The site on the Ligilactobacillus arginine repressor posed two chemical problems at once: a sheet face whose hydrophobic side chains needed covering, and a strand edge whose backbone needed hydrogen-bond partners. A 65-residue minibinder had to meet both with one fold.

Target sequence: MNRIARRELMEQLFADNKITTQEQLQQLLRSEGVEVTQATISRDMRILNIVKVSDQNGNTYYKQMKVEGEKNYERLFQEINDNVLGIQRINFINLIRTTVNSSYANILAAKLDDLELAEIAGTLAGNDTVVVFSKNEEDAEIVYKMIYEHMDGDLK

Starting binder: SLYNNEEFLEFLKFLLRILRSGGKGDPDYKYSMKEEDRKEIIEKLEKFIVELEEVVKREREERNQ

Co-folded model of the target and the binder:
């Protein structure tokens, strides 16, 4: 199962089940024929904006946040599809090429900054380039996958 | 790819110059990074540049054979 289909399955599992641990999620995924590491589960949950919340009794569970922030992700992903021309990861750095129209590089950098993603240490934006710094290669890979997955399929 | 290794090396050196200045004096680039993170990233970039210089040196020697 590719990562897109896996994440769609995860969204359905969170919608249909009150999931309290990553182990419980892993077992549910296994029952659907999906074997993944805890690291993959953690990265997928972050991408899907799944957070741990508390009920009135202090019990915790995972919930996908479906608020104005979610709408901002949808707009961001469509803008990436329309305006990102290429991406290359070099160690802890992602180099993103964008269209030059409307200063989109600066818009993308500002939106990434506003998300306050733990995987992003900082940005630098020029006319057609965004440089995204991460503190390590794993975090940079997560940023790479987020951008790459939403690029126009013809540019892949 | 967007860059070969020689182009990446020169671009990384450009980035290092910007990070060392804290983004000052370059009106074409918008910079956003916390000071603590900037210092850590500078150290990582310096080390990576040294490593990439060795790669570029080897590639140049192979082309000149």
């Amino acid at each position: 199962m590719n990562r897109i289909a896996r994440r769609e399955l995860m969204e359905q599992l969170f919608a249909d089940n009150k999931i309290t641990t990553q182990e419980q999620l892993q077992q549910l995924l296994r029952s659907e024929g999906v074997e993944v590491t805890q690291a993959t589960i953690s990265r997928d949950m972050r991408i899907l904006n799944i957070v741990k919340v508390s009920d009135q009794n202090g019990n915790t569970y995972y919930k996908q946040m479906k608020v104005e922030g979610e709408k901002n992700y949808e707009r961001l992903f469509q803008e990436i599809n329309d305006n990102v021309l290429g991406i290359q990861r070099i160690n802890f750095i992602n180099l993103i090429r964008t269209t030059v129209n409307s200063s989109y590089a600066n818009i993308l950098a500002a939106k990434l900054d506003d998300l306050e993603l733990a995987e992003i240490a900082g940005t630098l934006a020029g006319n057609d380039t965004v440089v995204v710094f991460s503190k390590n290669e794993e975090d940079a890979e997560i940023v790479y996958k987020m951008i790459y997955e939403h690029m126009d399929g013809d540019l892949k | 790819s967007l860059y070969n290794n020689e182009e990446f090396l020169e671009f990384l050196k450009f980035l290092l110059r910007i990070l060392r200045s804290g983004g000052k004096g370059d009106p074409d680039y918008k910079y956003s990074m916390k000071e603590e993170d900037r210092k850590e990233i500078i150290e990582k970039l310096e080390k990576f540049i040294v490593e990439l210089e060795e790669v570029v040196k080897r590639e140049r020697e192979e082309r000149n054979q």

Every structure here was predicted, and every binding outcome was computed from those models rather than measured.

At the start, the binder's first helix lay across target Ile90, Leu95, Leu124, Val131 and Phe133. A short binder strand paired with the backbone of target Thr123 and Ala125, and the second helix ran back past target Lys135, Phe92 and Asn91.

The first mutant had isoleucine in place of Phe11, which had touched target Leu95 and Val131, and phenylalanine in place of Met33, a loop residue on target Gly122 and Phe133. The computed verdict was essentially unchanged binding, and the starting design remained the running best. Binder Ile11 kept only Leu95 while Phe33 added target Ala121, so a loss and a gain may have cancelled, or neither mattered much.

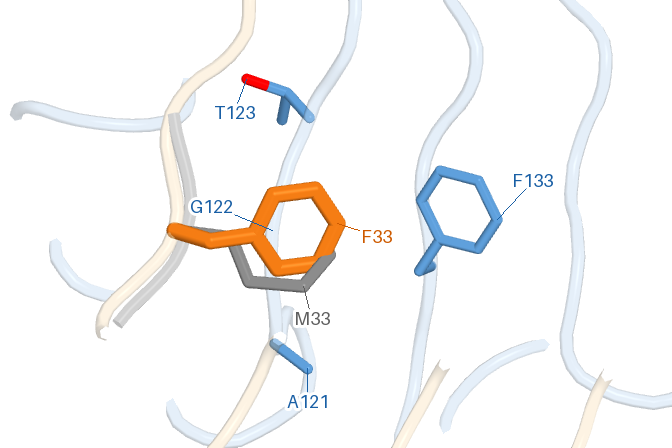
Phenylalanine in place of Met33 near target Ala121, Gly122 and Phe133, with the old side chain gray, the new one orange and target residues blue. The close-ups each come from a single predicted structure, whose polar contacts are dashed; the text follows the consensus of the predictions, so the two can differ.

Next came aspartate in place of Phe11, the first-helix ring on target Leu95 and Val131. Against the target, this made for a worse predicted binder. The aspartate found no steady partner, and binder Leu2 and Tyr3 lost contacts with target Gln88 and Leu95, respectively. A short, charged side chain probably suited this greasy patch poorly.

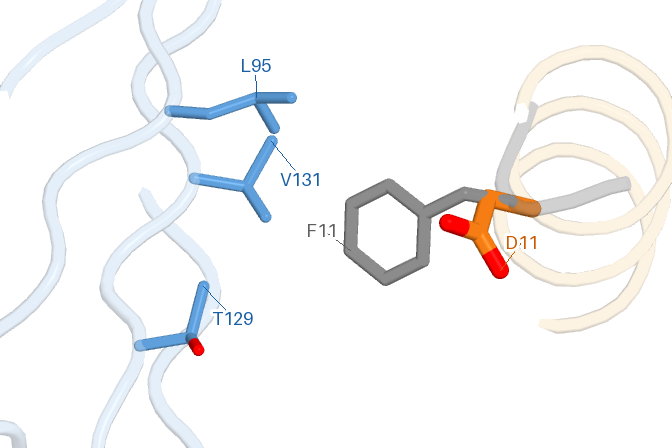
Aspartate in place of Phe11, with target Leu95, Thr129 and Val131.

Tryptophan in place of Tyr31, a strand residue on target Leu124, came with arginine in place of Ile41, which met target Phe92, Ala121 and Phe133 from the second helix. Predicted affinity stood far below that of the running best. The binder could not be placed reliably, leaving no contacts to read. Burying a charge was a plausible cause, though the tryptophan could also have contributed.

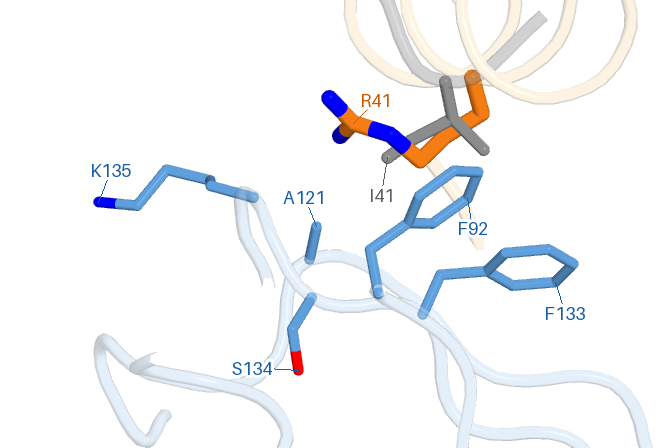
Arginine in place of Ile41, with target Phe92, Ala121 and Phe133.

Leucine in place of Ser32 altered a strand residue that hydrogen-bonded to target Asp113 and paired with the Thr123 backbone. Of the two designs, the running best was the better predicted binder by far. The backbone pairing survived, but leucine now pressed against Asp113, and binder Tyr31 lost target Leu124. Crowding a carboxylate with hydrocarbon while removing its hydroxyl partner was the likely cost.

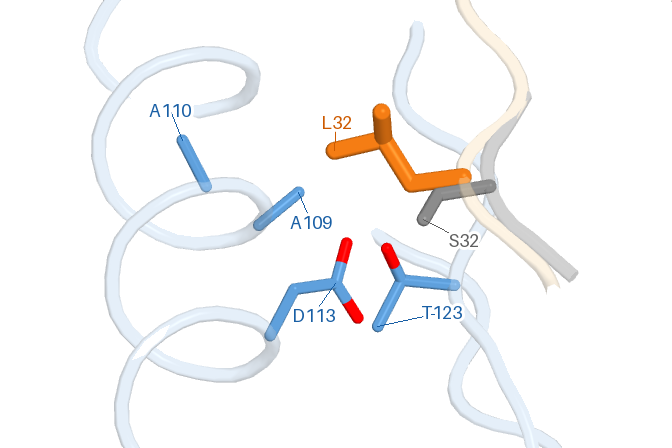
Leucine in place of Ser32, beside target Asp113 and Thr123.

Another mutant put valine in place of Met33, on target Gly122 and Phe133, and tyrosine in place of Lys34, which only grazed target Ala121. The bottom line was poorer predicted binding. Valine kept the methionine's partners and tyrosine reached target Arg3, Arg7 and Arg43, but binder Ile41 left target Phe92. Despite new salt bridges nearby, engaging these arginines may have compromised the fit on the sheet.

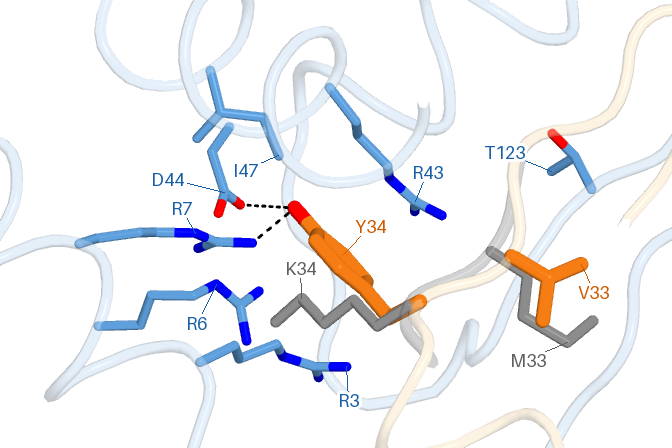
Valine and tyrosine in place of Met33 and Lys34, with the old binder laid onto the new pose near target Arg3, Arg7 and Arg43.

Tryptophan in place of Phe11 enlarged the ring over target Leu95 and Val131. The verdict from the models was about the same binding. The indole kept Leu95 and exchanged Val131 for target Thr129, suggesting that this position accepted hydrophobic groups of different sizes.

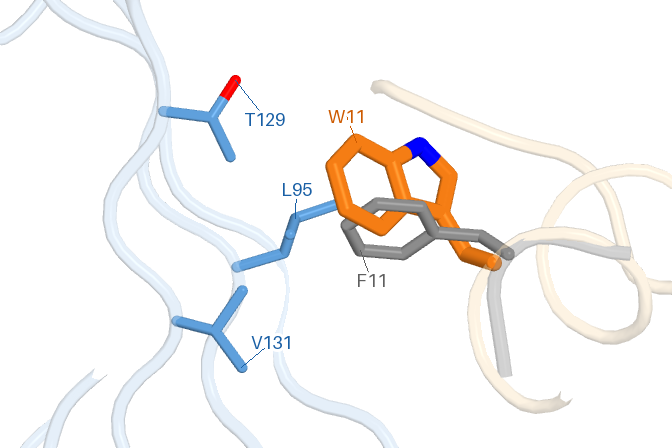
Tryptophan in place of Phe11, with target Leu95, Thr129 and Val131.

Leucine in place of Phe8, on target Ile90, was paired with methionine in place of Lys44, which lay against target Phe92 and Lys135 and hydrogen-bonded to the latter's backbone. Against the target, the pair made for a better predicted binder, which became the running best. Both new residues kept those packing partners, although the hydrogen bond went and binder Ile41 lost Phe92. Removing a positive charge beside Lys135 may have helped, but neither substitution was tested alone.

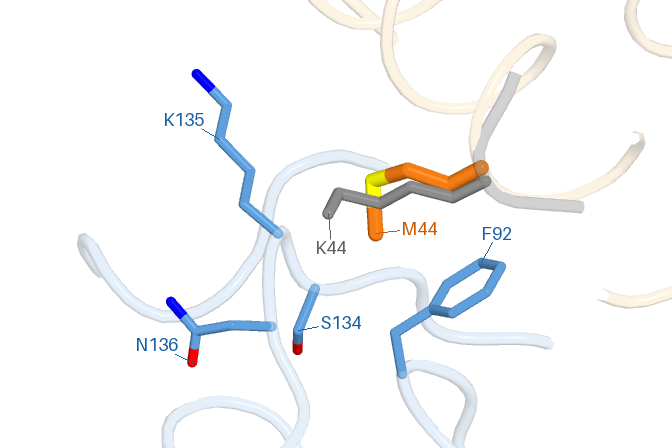
Methionine in place of Lys44, near target Phe92 and Lys135.

On that background came tryptophan in place of both Leu15, which touched target Val131 and Phe133, and Leu45, which touched target Phe92. Expected affinity fell far below that of the running best. Binder Trp15 reached toward target Leu124 and Ala125, which binder Tyr29 lost, while Trp45 met target Ile93, Val131 and Phe133. Two indoles probably overfilled the middle of the interface.

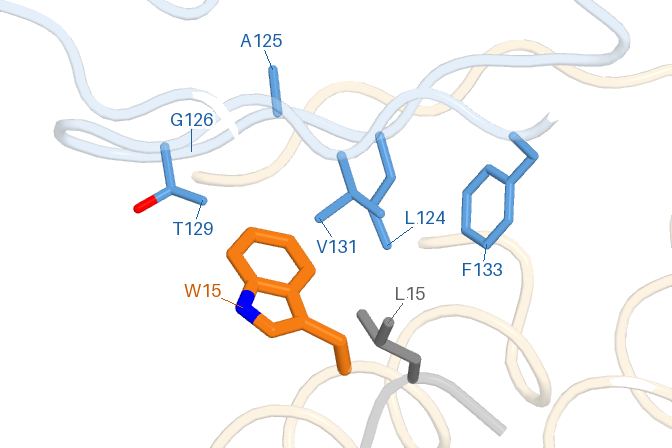
Tryptophan in place of Leu15, among target Leu124, Ala125, Val131 and Phe133.

Phenylalanine in place of Leu52 changed a second-helix residue with no steady target contact. Of the two designs, the better predicted binder was the mutant, and it became the running best. The ring reached target Ile90, and the binder's N-terminus gained contacts along target Gly86 to Gln88. The larger side chain apparently spanned a gap that leucine could not, extending the hydrophobic cover.

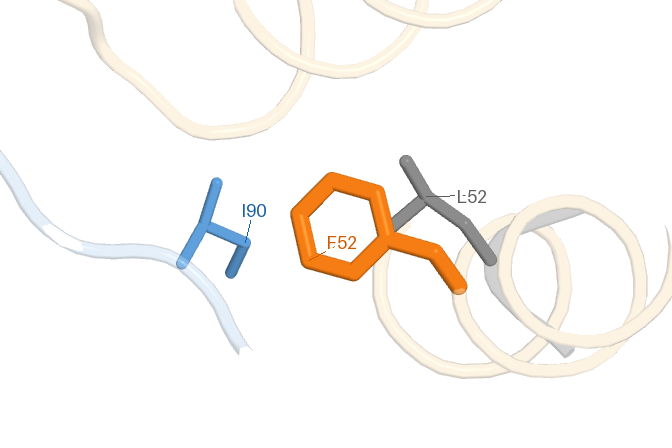
Phenylalanine in place of Leu52, beside target Ile90.

Glutamine in place of Tyr29, a loop residue over target Leu124, Ala125 and Gly126, came with tyrosine in place of Phe48, on target Ile90 and Asn91. On balance, predicted binding was unaffected. Tyrosine kept both partners, glutamine kept only Leu124, and binder Lys30 gained a salt bridge to target Asp113, which may have offset the lost packing.

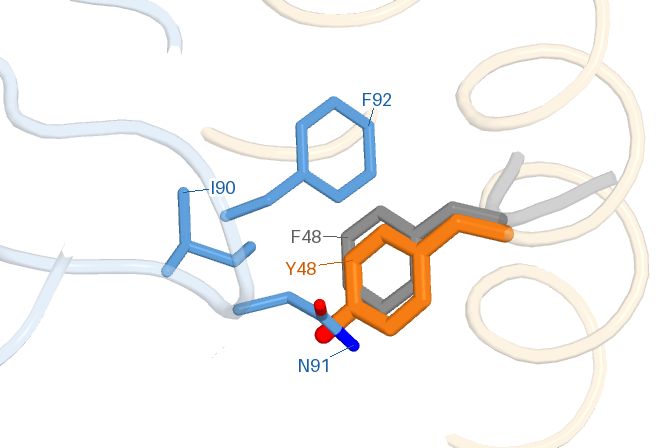
Tyrosine in place of Phe48, with target Ile90, Asn91 and Phe92.

Phenylalanine in place of Met33, then touching target Ala121, Gly122 and Phe133, returned alongside tryptophan in place of Glu40, a salt-bridge partner of target Lys135. The computed verdict was reduced binding. Binder Phe33 shifted from Ala121 toward target Thr123 and Leu124, while Trp40 lay against Ala121 and Lys135. The lost charge pair seemed the likelier cause, although the shifted ring could not be excluded.

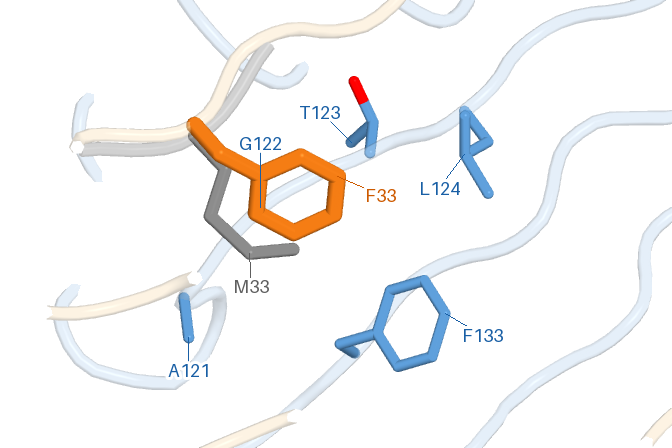
Phenylalanine in place of Met33, with target Gly122, Thr123, Leu124 and Phe133.

Alanine in place of Leu8 and tyrosine in place of Phe52 altered two residues resting on target Ile90. Against the target, they made for a binder predicted to be about as good. Alanine only brushed Ile90 and tyrosine had no steady contact, but binder Leu12 and Leu15 picked up target Ile90 and Ile93, respectively. That repacking may have compensated.

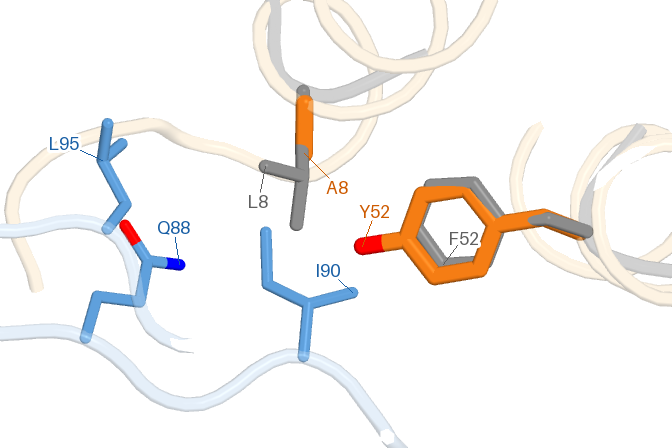
Alanine and tyrosine in place of Leu8 and Phe52, near target Gln88, Ile90 and Leu95.

Alanine in place of Leu8, on target Ile90, was also combined with phenylalanine in place of Leu2, which lay along target Gly86 to Gln88, Leu95 and Arg97. Modelled affinity stood level with that of the running best. Phenylalanine kept the same partners and the backbone hydrogen bond to Gln88, so the ring seemed to add little. Binder Leu12 again took up Ile90.

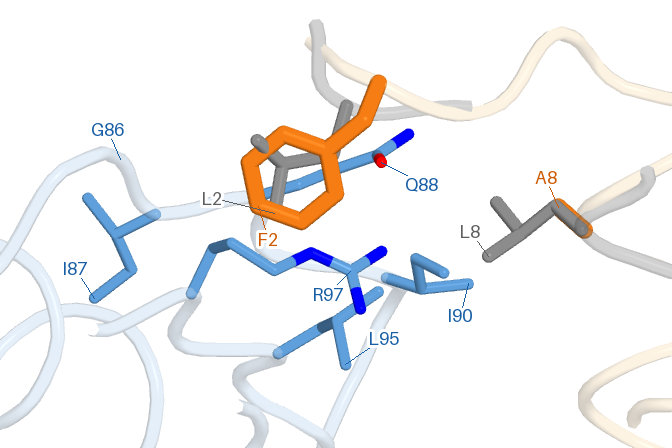
Phenylalanine and alanine in place of Leu2 and Leu8, with target Gln88, Ile90, Leu95 and Arg97.

Isoleucine in place of Phe11, on target Leu95 and Val131, was then joined by leucine in place of Tyr31, on target Leu124. Between this mutant and the running best, the better predicted binder was the mutant, and both substitutions were carried forward. Isoleucine held only Leu95, leucine kept Leu124, and binder Leu12 and Leu15 gained target Ile90 and Ile93 as a few peripheral contacts went. The first helix may have seated better, but the same gains had appeared without benefit before, so the contacts did not fully explain the result.

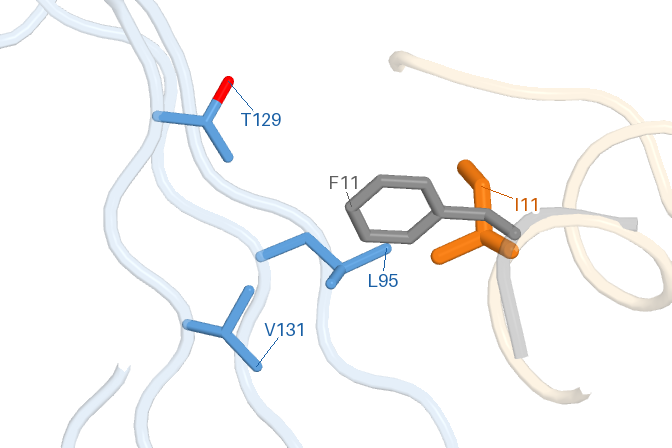
Isoleucine in place of Phe11, with target Leu95, Thr129 and Val131.

Leucine in place of Met33, on target Ala121, Gly122 and Phe133, accompanied glutamine in place of Met44, on target Phe92 and Lys135. The bottom line was no real change in predicted binding. Leucine lost Phe133 and binder Glu40 lost its salt bridge to Lys135, but glutamine hydrogen-bonded to the Lys135 backbone, perhaps making up the difference.

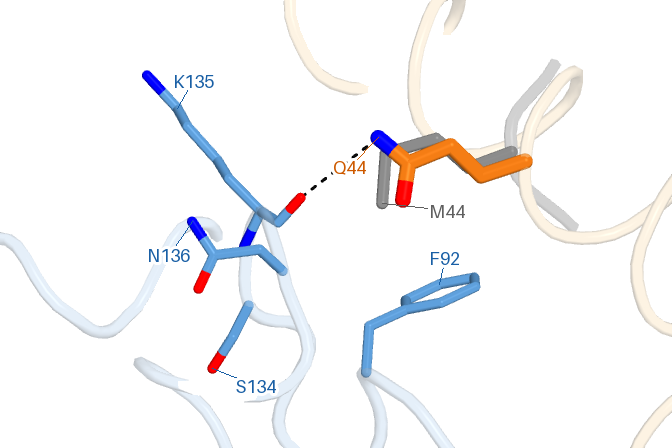
Glutamine in place of Met44, near target Phe92 and Lys135.

In the binder's strand came tryptophan in place of Lys30, backbone-paired with target Ala125, and valine in place of Leu31, on target Leu124. The verdict was unchanged predicted binding. Both interactions persisted, presumably because the pairing did not depend on the lysine side chain and valine still offered a hydrophobic surface.

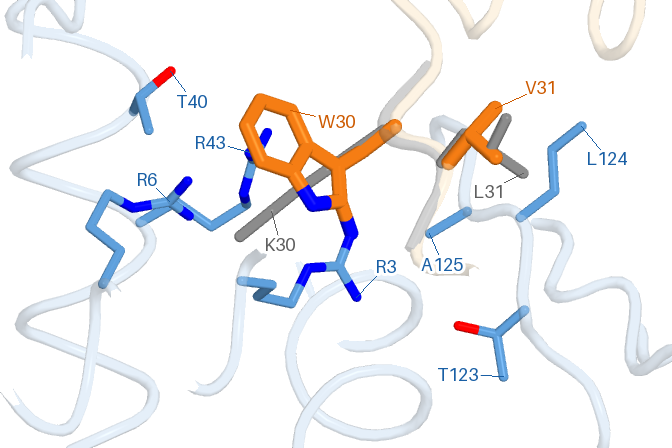
Tryptophan and valine in place of Lys30 and Leu31, with the old binder laid onto the new pose near target Arg43, Leu124 and Ala125.

Glutamine in place of Met44, on target Phe92 and Lys135, reappeared with arginine in place of Lys57, which had no steady target partner. Against the target, these made for an equivalent binder in the models. Arginine stayed unengaged, while the hydrogen bond from glutamine to the Lys135 backbone again came with the loss of the binder's Glu40 salt bridge, apparently an even trade.

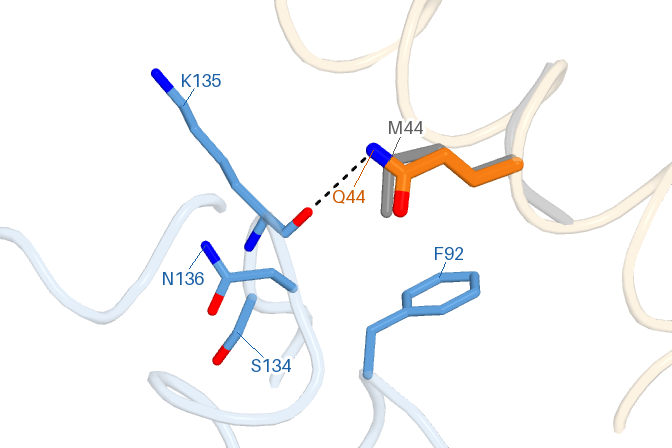
Glutamine in place of Met44, with target Phe92, Ser134, Lys135 and Asn136.

Phenylalanine in place of Met33, on target Ala121, Gly122 and Phe133, was paired with lysine in place of Glu43, which lacked a stable contact. Computed affinity stood about level with that of the running best. The ring kept the methionine's partners and the lysine found none. This tolerance strengthened the suspicion that replacing binder Glu40 had caused the earlier loss.

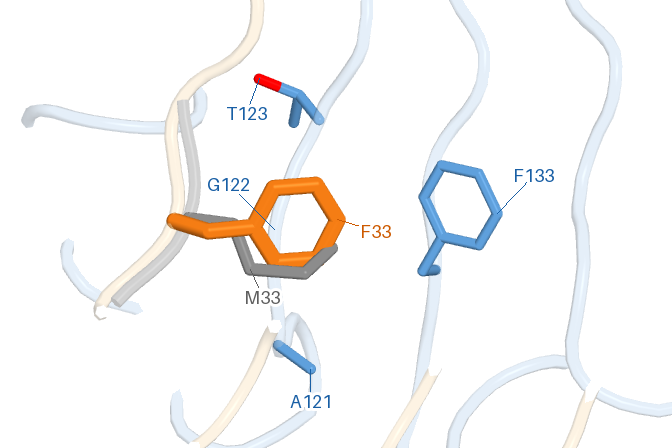
Phenylalanine in place of Met33, with target Ala121, Gly122 and Phe133.

Leucine in place of Tyr3 changed a loop residue that touched target Leu95 and made a backbone hydrogen bond to target Gln88. Of the mutant and the running best, neither was predicted to bind better. Leucine kept that bond but lost Leu95, and binder Leu2 gave up several contacts, including its own bond to Gln88. The exact packing of the N-terminus seemed to matter little.

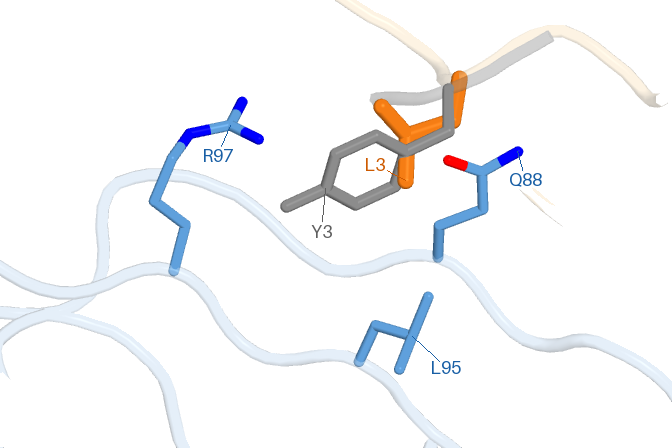
Leucine in place of Tyr3, with target Gln88, Leu95 and Arg97.

The best design overall carried leucine in place of Phe8, isoleucine in place of Phe11, leucine in place of Tyr31, methionine in place of Lys44 and phenylalanine in place of Leu52. Its interface was modelled with confidence, and its predicted binding ranked far above that of the start.

Its sequence: SLYNNEELLEILKFLLRILRSGGKGDPDYKLSMKEEDRKEIIEMLEKFIVEFEEVVKREREERNQ

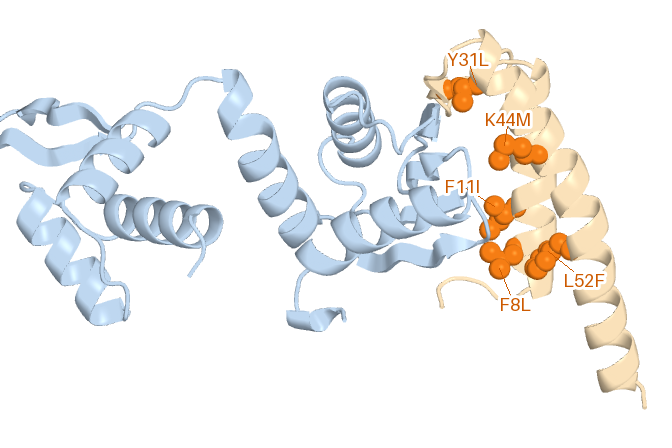
The whole final complex, with the target pale blue, the binder pale orange and side chains that differ from the start as orange spheres.

Taken together, the predictions favored broad hydrophobic cover of the target's sheet. At the centre, binder Leu15, Ile41 and Leu45 supplied medium-sized aliphatic groups to target Phe92, Val131 and Phe133. Around target Ile90, they favored phenylalanine over leucine at binder position 52, beside an aromatic residue at 48. Binder positions 11 and 31 did best as isoleucine and leucine together, and 44 as an uncharged methionine or glutamine, while positions 2, 3, 8, 30 and 33 allowed some variety.

Among the polar contacts, the predictions favored a binder strand paired with target Thr123 and Ala125, a small hydrogen-bonding serine at binder position 32 facing target Asp113, and probably an acid at binder position 40 near target Lys135. The binder changes they argued against were aspartate at 11, leucine at 32 and paired tryptophans at 15 and 45, and, less certainly because each came with another substitution, arginine at 41, tryptophan at 40 and tyrosine at 34.